# Reading the interface of a minibinder against a DUF4440 protein

The target is a DUF4440 domain-containing protein from Bacteroidota.

Target sequence: MKSSKKLFVKVLLLVVSSASMFAQDKDTEAVKAVLKQYNTAIEKLDVTGTEKLFTSDSKIYESGGNEGSYAHYLEHHLAPEMKAFKSFTFSDYKVAVTVSGEYAFSTETYNYTIVVAKDNKELKRKGIGTSVLKKMNGQWKIMMSHNSSRK

Starting binder sequence: GPLARVEIKERRGTRVYVAVLSAGHPKMYFDITVAPDATDDEIAAAVRVALKAAIGEDVDQYVFVFMPDE

Folding the sequences together gives this model.
């Protein structure tokens, strides 16, 4: 009887650990999918509908500047700025995601190339983004993000 | 270095009126004196001086991206 209880506890802990690992893998892939949807919109130069990827009270920072919520950043900065681009292409993209409960933390590193619409100049830049995401009603959303870039 | 967006609002002889948007700052407007046929690069050099004076920050690493003409 004591031996059977010890075995049951060991089996239960193993099952719980395995289920946690599968759930964490699914969450990691879901977080990466959110980041990819955003990056895809950028590469298409079409950011309509991207507000759904962010929490309504999100906090956006760019190169040390406070851009406010994503809705504010989208309307006053991102959408107008995209009109200046003929193309935007990510390269050497890497992402690392850590999931802890209903929060996730990401680091993105990448290069990007902009072709300027006015004069066809090519700008090559390096970027790093750090984000915090929150799982809300079964969906991962970006609640805070800071991106910076350099030559 | 940070990207800053430049929009030429009006150009008359040696005067160029520009709107500049840089991260973390409100949109700013400058009346720039340049040669009548100044290129965007020459305008950007004048904008860099004006922006540095206005925000009091190091803007040497800023890259200016011009909006298409309307």
């Amino acid at each position: 009887m004591k031996s059977s209880k010890k075995l049951f506890v060991k089996v239960l802990l193993l099952v719980v650990s395995s289920a946690s690992m599968f759930a964490q893998d699914k969450d990691t892939e879901a977080v990466k999918a959110v980041l990819k949807q955003y990056n895809t919109a950028i590469e298409k130069l079409d950011v309509t509908g991207t507000e759904k990827l962010f929490t309504s009270d999100s906090k956006i920072y760019e190169s040390g500047g406070n851009e406010g919520s994503y809705a504010h950043y989208l309307e006053h900065h991102l959408a107008p700025e995209m009109k200046a681009f003929k193309s935007f292409t990510f390269s050497d993209y890497k992402v690392a995601v850590t999931v802890s409960g209903e929060y996730a933390f990401s680091t993105e590193t990448y290069n990007y190339t902009i072709v300027v619409a006015k004069d066809n100049k090519e700008l090559k830049r390096k970027g790093i983004g750090t984000s915090v995401l929150k799982k809300m009603n079964g969906q991962w959303k970006i609640m805070m993000s800071h991106n910076s870039s350099r030559k | 270095g940070p990207l800053a967006r430049v929009e030429i609002k009006e150009r008359r002889g040696t005067r160029v009126y520009v709107a500049v948007l840089s991260a973390g700052h409100p949109k700013m407007y400058f009346d720039i004196t340049v040669a009548p046929d100044a290129t965007d690069d020459e305008i950007a050099a004048a904008v860099r001086v004006a922006l540095k004076a206005a925000i009091g920050e190091d803007v040497d690493q800023y890259v200016f991206v011009f909006m298409p003409d309307e």

All structures and outcomes here are computed predictions, not measurements, and real binding may differ.

## The first strand and the loop at positions 62 and 63

Can you determine whether predicted binding rises after R5L, in the binder's first strand?

Result: Yes, it rises sharply. Binder Arg5 and its replacement both rest against target Pro80 and Glu81, so this helical patch probably prefers a compact hydrophobic group to a long, charged one. The variant becomes the parent sequence, the best so far, on which further mutations are made.

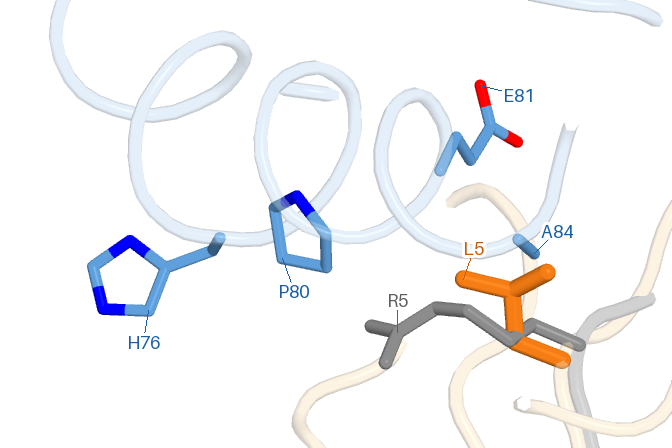
R5L near target His76, Pro80, Glu81 and Ala84, with the old side chain gray, the new one orange and target residues blue. Here and below, any dashes link polar atoms that lie close in one sampled model; the text goes by what most predictions agree on, which may be fewer bonds.

Suppose L5F+Y62E were present, changing that strand and a loop. Would the binder be predicted to bind more poorly?

Result: Yes, far more poorly. Binder Leu5 meets the target's helix in the parent sequence, while Tyr62 has no steady partner. The variant cannot be placed reliably on the target, so no contacts explain the drop, and it is set aside.

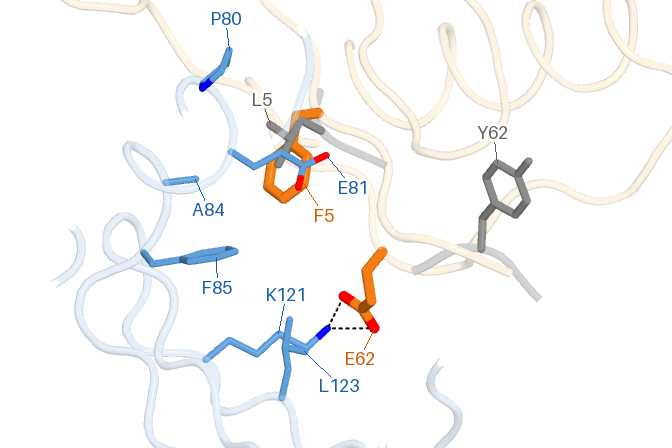
L5F+Y62E with target Pro80, Glu81, Ala84, Phe85, Lys121 and Leu123.

Is predicted binding diminished in the L5F+V63D variant?

Result: No; it is greatly enhanced. Binder Phe5 keeps target Glu81 and trades Pro80 for Ala84 and Phe85, good company for an aromatic ring. In the binder's loop, Val63 only grazes target Leu123 and Arg125, whereas Asp63 forms salt bridges with Arg125 and Lys151. Either mutation could drive the gain, and both enter the parent sequence.

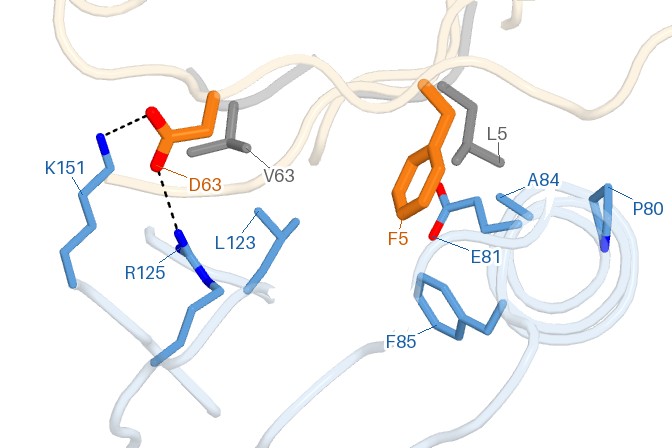
L5F+V63D with target Glu81, Ala84, Phe85, Arg125 and Lys151.

## Positions 21 to 25 and the first strand

If the loop mutations H25Y+T39D went into the binder, would the modelled complex be more or less stable?

Result: About equally stable. Binder residue 25 hydrogen-bonds to target His77 through its backbone, which tyrosine supplies just as histidine does. Residue 39 has no lasting target contact in either form. The parent sequence stays.

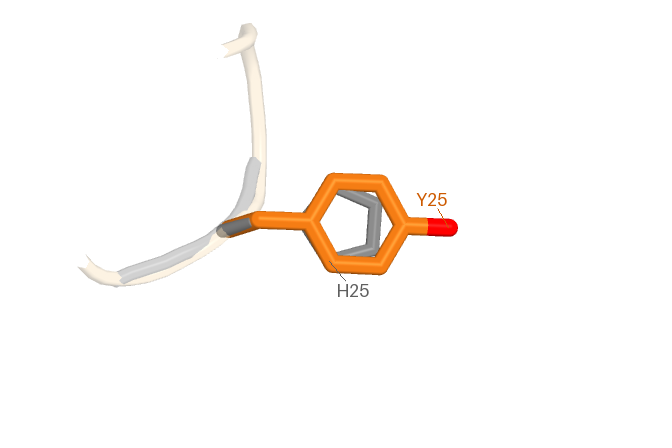
H25Y, with no target residue near enough to be drawn.

Does predicted binding rise after F5L+G24L?

Result: No, it falls steeply. Binder Leu5 returns to target Pro80 and Glu81, giving up Ala84 and Phe85. In the binder's loop, the backbone hydrogen bond from Gly24 to target Glu67 disappears, and Leu24 merely brushes target residues 62 to 65. Both losses may matter, and neither mutation is kept.

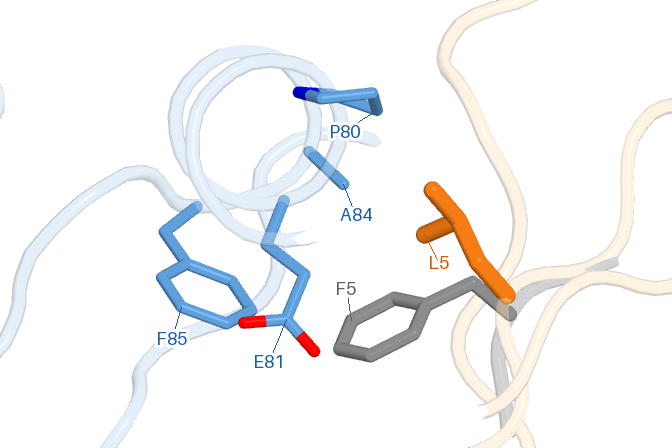
F5L beside target Pro80, Glu81, Ala84 and Phe85.

Suppose the binder carried L21H+D63N. Would you expect it to be a poorer binder?

Result: Yes, it is predicted to be poorer. In the binder's second strand, His21 lies against target Pro80 and Glu81 as leucine does, but is more polar. Binder Asn63 replaces two salt bridges with a hydrogen bond to target Lys151. Lost charge or lost hydrophobicity could be responsible, and the pair is dropped.

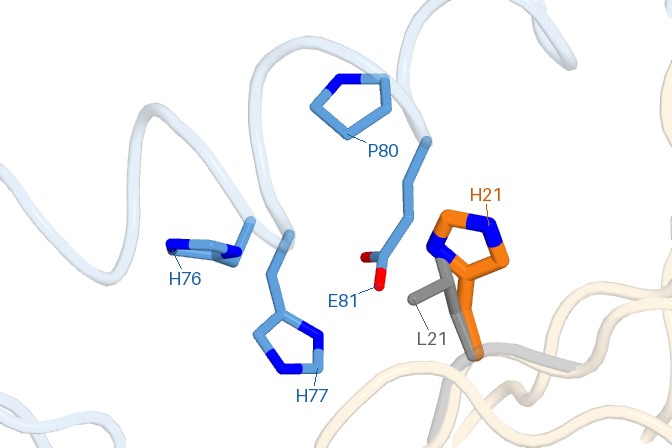
L21H beside target His76, His77, Pro80 and Glu81.

Is computed binding diminished in the L21T+G24Q variant?

Result: Yes, diminished. The binder's shorter Thr21 leaves target Pro80 and hardly reaches Glu81. Binder Gln24 hydrogen-bonds to the backbone of target Glu62 and Ser63, but the loop's backbone bonds to target Glu67 and His77 are gone. The new bonds apparently fail to repay these losses, so the parent sequence stands.

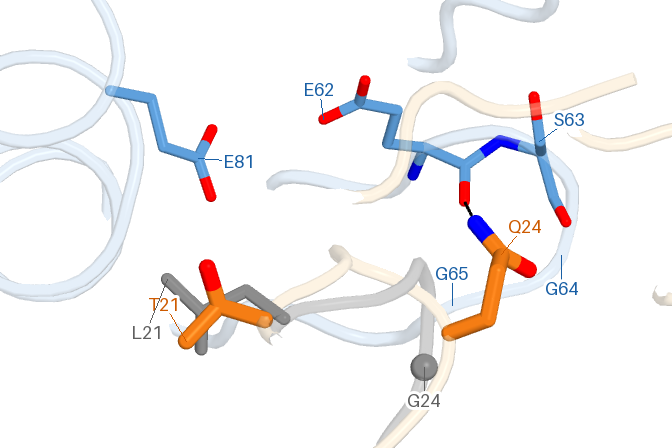
L21T+G24Q with target Glu62, Ser63, Gly64, Gly65 and Glu81, the old binder laid onto the new pose.

If F5W alone went into the binder, would the predicted complex be more or less stable?

Result: Much less stable. Binder Trp5 touches the same target residues as Phe5, namely Glu81, Ala84 and Phe85, while binder Leu21 shifts from target Pro80 to His77. The contacts do not clearly explain so large a fall, though the bigger ring may disturb how the binder sits. Phe5 remains.

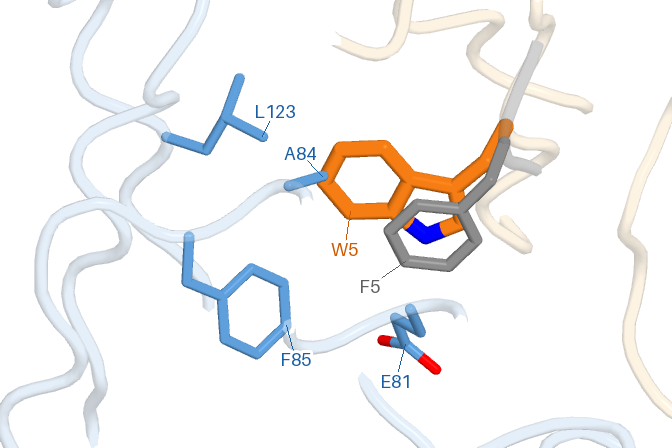
F5W among target Glu81, Ala84, Phe85 and Leu123.

## The C-terminal tail

Can you tell whether modelled binding rises after D69P, in the binder's tail?

Result: No, it stays about flat. Binder Asp69 forms a salt bridge with target Lys118, which Pro69 only skims, and binder Pro68 picks up target Ala117. The bridge seems dispensable here, perhaps because exposed ion pairs often contribute little. The mutation is not carried forward.

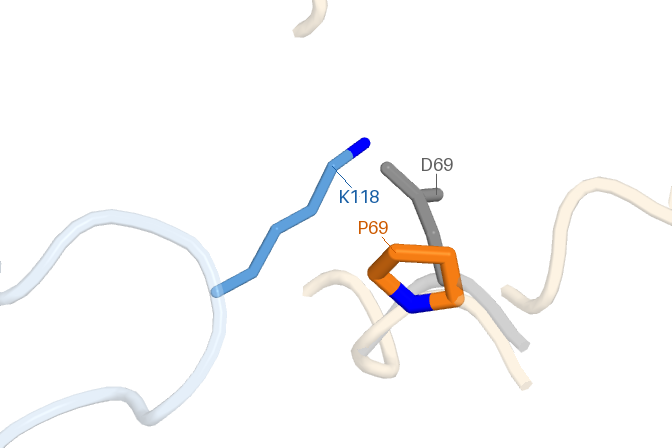
D69P beside target Lys118.

Suppose F66Y+D69M were present, in the fourth strand and the tail. Would predicted binding be poorer?

Result: Yes, poorer. Binder residue 66 sits at the fringe of target Ala84, Val116 and Lys118 with either ring, and Met69 loses the Lys118 bridge without finding another partner. Since proline gives up that bridge harmlessly, the contacts leave this decline unexplained. The parent sequence is unchanged.

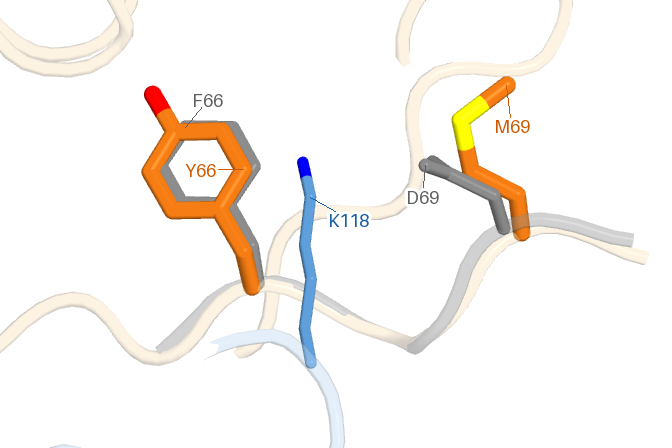
F66Y+D69M beside target Lys118.

## The face toward the target's helix and nearby strand

Is predicted binding diminished in the F5P+L21F variant?

Result: Yes, severely, and it is discarded. Binder Phe5 and Leu21 together cover target Pro80, Glu81, Ala84 and Phe85, but the variant has no trustworthy placement to compare. Proline lacks the backbone hydrogen used in strand pairing, and Phe21 adds bulk, so either might upset this face.

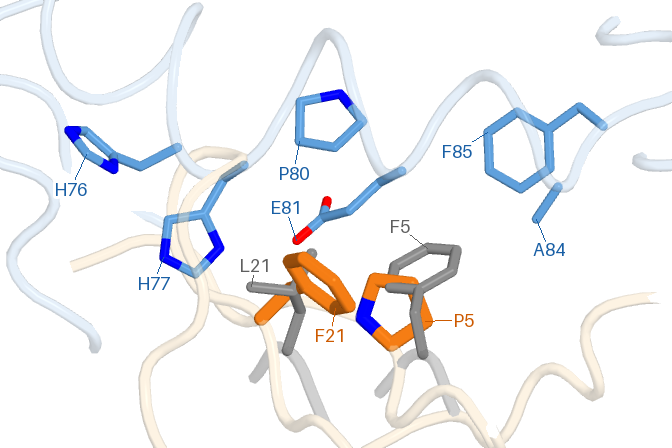
F5P+L21F laid onto the earlier design's pose, near target His77, Pro80, Glu81, Ala84 and Phe85.

If F5S+G24Y went into the binder, would the computed complex be more or less stable?

Result: Far less stable, and neither mutation is retained. No dependable bound arrangement emerges, so any explanation is tentative. Binder Ser5 is probably too small and polar to replace a ring against target Phe85, and Tyr24 may crowd the spot where glycine bonds to target Glu67.

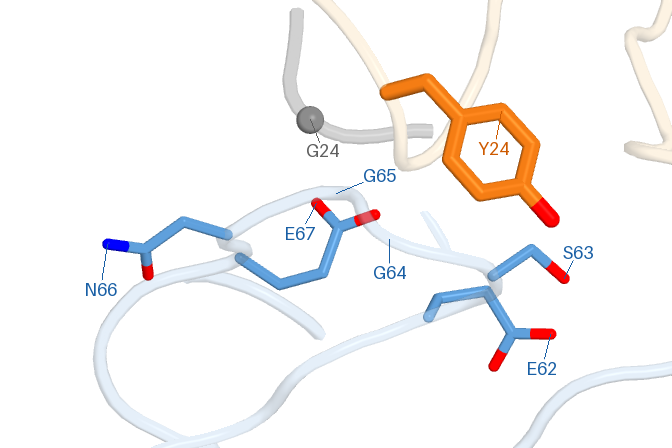
G24Y laid onto the earlier design's pose, beside target Glu62 through Glu67.

## The fourth strand and the N-terminus

Does predicted binding rise after V65A, in the binder's fourth strand?

Result: No, it holds roughly level. Binder Ala65 still leans on target Val116, suggesting that valine's extra methyl groups add little. Binder Leu3 meanwhile moves from target Arg125 to Phe85. The parent sequence keeps valine.

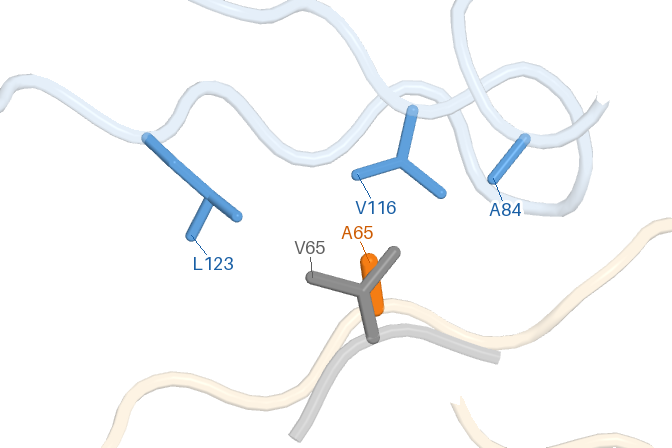
V65A with target Ala84, Val116 and Leu123.

Suppose G1D+L3Y were present at the N-terminus. Would the binder be expected to bind more poorly?

Result: No, about as well as before. Binder Asp1 keeps glycine's backbone bond to target Arg125, adds one to Ser149 and touches Arg150. Where binder Leu3 rests on target Arg125, Tyr3 both contacts and hydrogen-bonds to Tyr112 and Arg125. The cost of removing water from polar groups may cancel these additions, and the pair is not adopted.

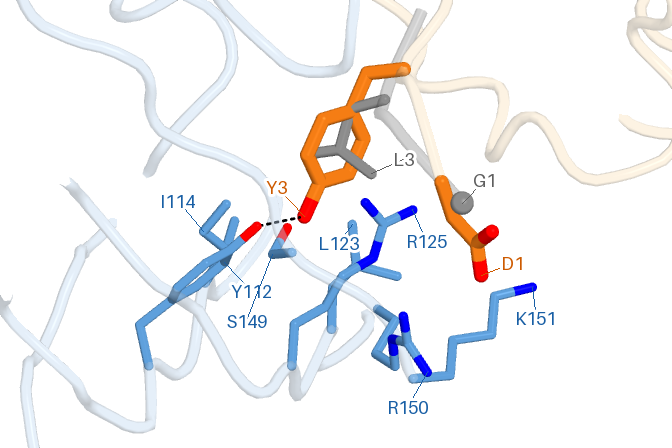
G1D+L3Y with target Tyr112, Arg125, Ser149 and Arg150.

## The binder's helix and loops

Is modelled binding diminished in the G24S+D40W variant?

Result: Yes, greatly diminished. Binder Ser24 loses glycine's backbone bond to target Glu67, and the neighboring bond to target His77 goes too. In the binder's helix, Trp40 lies against target Lys118 but cannot form the salt bridge that Asp40 makes. The two effects cannot be separated, and the parent sequence stays.

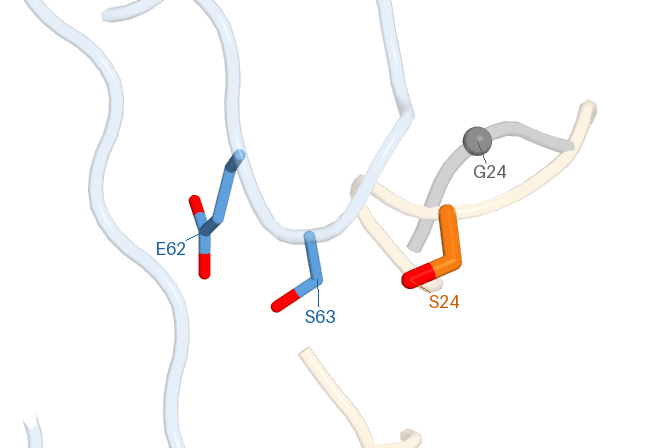
G24S near target Glu62 and Ser63, the old binder laid onto the new pose.

If the loop mutations S22L+Y62E went into the binder, would the predicted complex be more or less stable?

Result: More stable, and both are kept. Binder residue 22 only grazes target His77 before and after. Unlike the unengaged Tyr62, binder Glu62 forms a salt bridge with target Lys151 and a backbone bond to Lys121. Binder Asp60 also pairs with Lys151, and the backbone of binder Phe64 bonds to Lys121.

The contacts point toward Glu62, but Leu22 may contribute. Y62E also appears in the much poorer L5F+Y62E variant, so its value probably depends on the surrounding sequence.

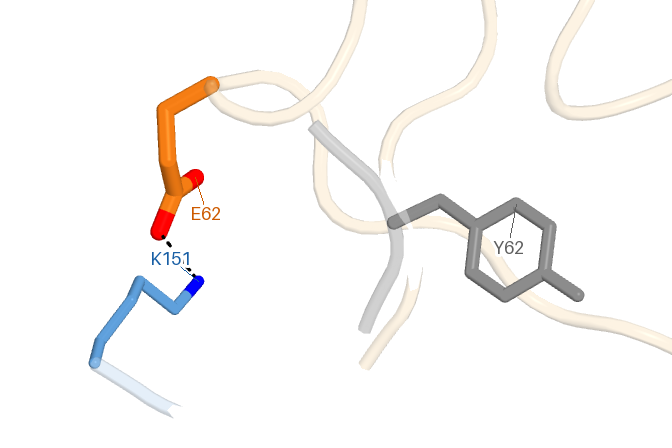
Y62E beside target Lys151, the old binder laid onto the new pose.

## The whole interface

The best design overall carries R5F+S22L+Y62E+V63D relative to the start and is predicted to bind far better, with a confidently modelled interface.

Final sequence: GPLAFVEIKERRGTRVYVAVLLAGHPKMYFDITVAPDATDDEIAAAVRVALKAAIGEDVDQEDFVFMPDE

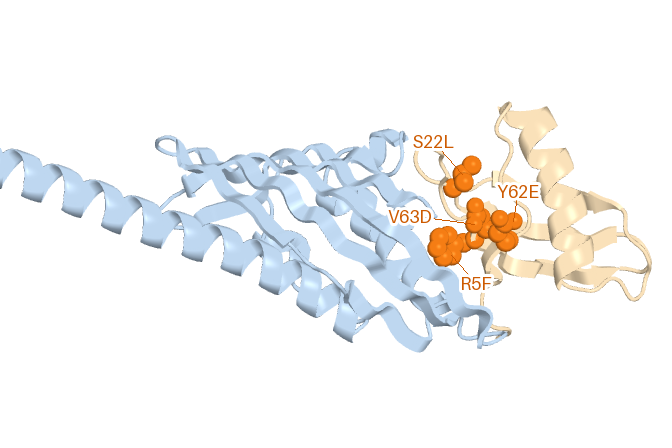
The final complex, with the target pale blue, the binder pale orange and side chains that differ from the start as orange spheres.

The predictions favor hydrophobic binder side chains against target Pro80, Glu81, Ala84 and Phe85, best supplied here by Phe5 and Leu21. Single mutations at position 5 place leucine well above arginine and phenylalanine well above tryptophan. The predictions also favor an acidic binder loop, with Asp60, Glu62 and Asp63 facing target Lys151 and Asp63 also reaching Arg125, along with glycine at binder position 24, whose backbone bonds to target Glu67.

Binder positions 1, 3, 25, 39, 65 and 69 tolerate some change without predicted gain. Besides arginine or tryptophan at position 5, the changes to avoid are proline or serine there, replacing Leu21 or Gly24, and removing the charge of Asp40 or Asp63, although these further cautions all rest on paired mutations.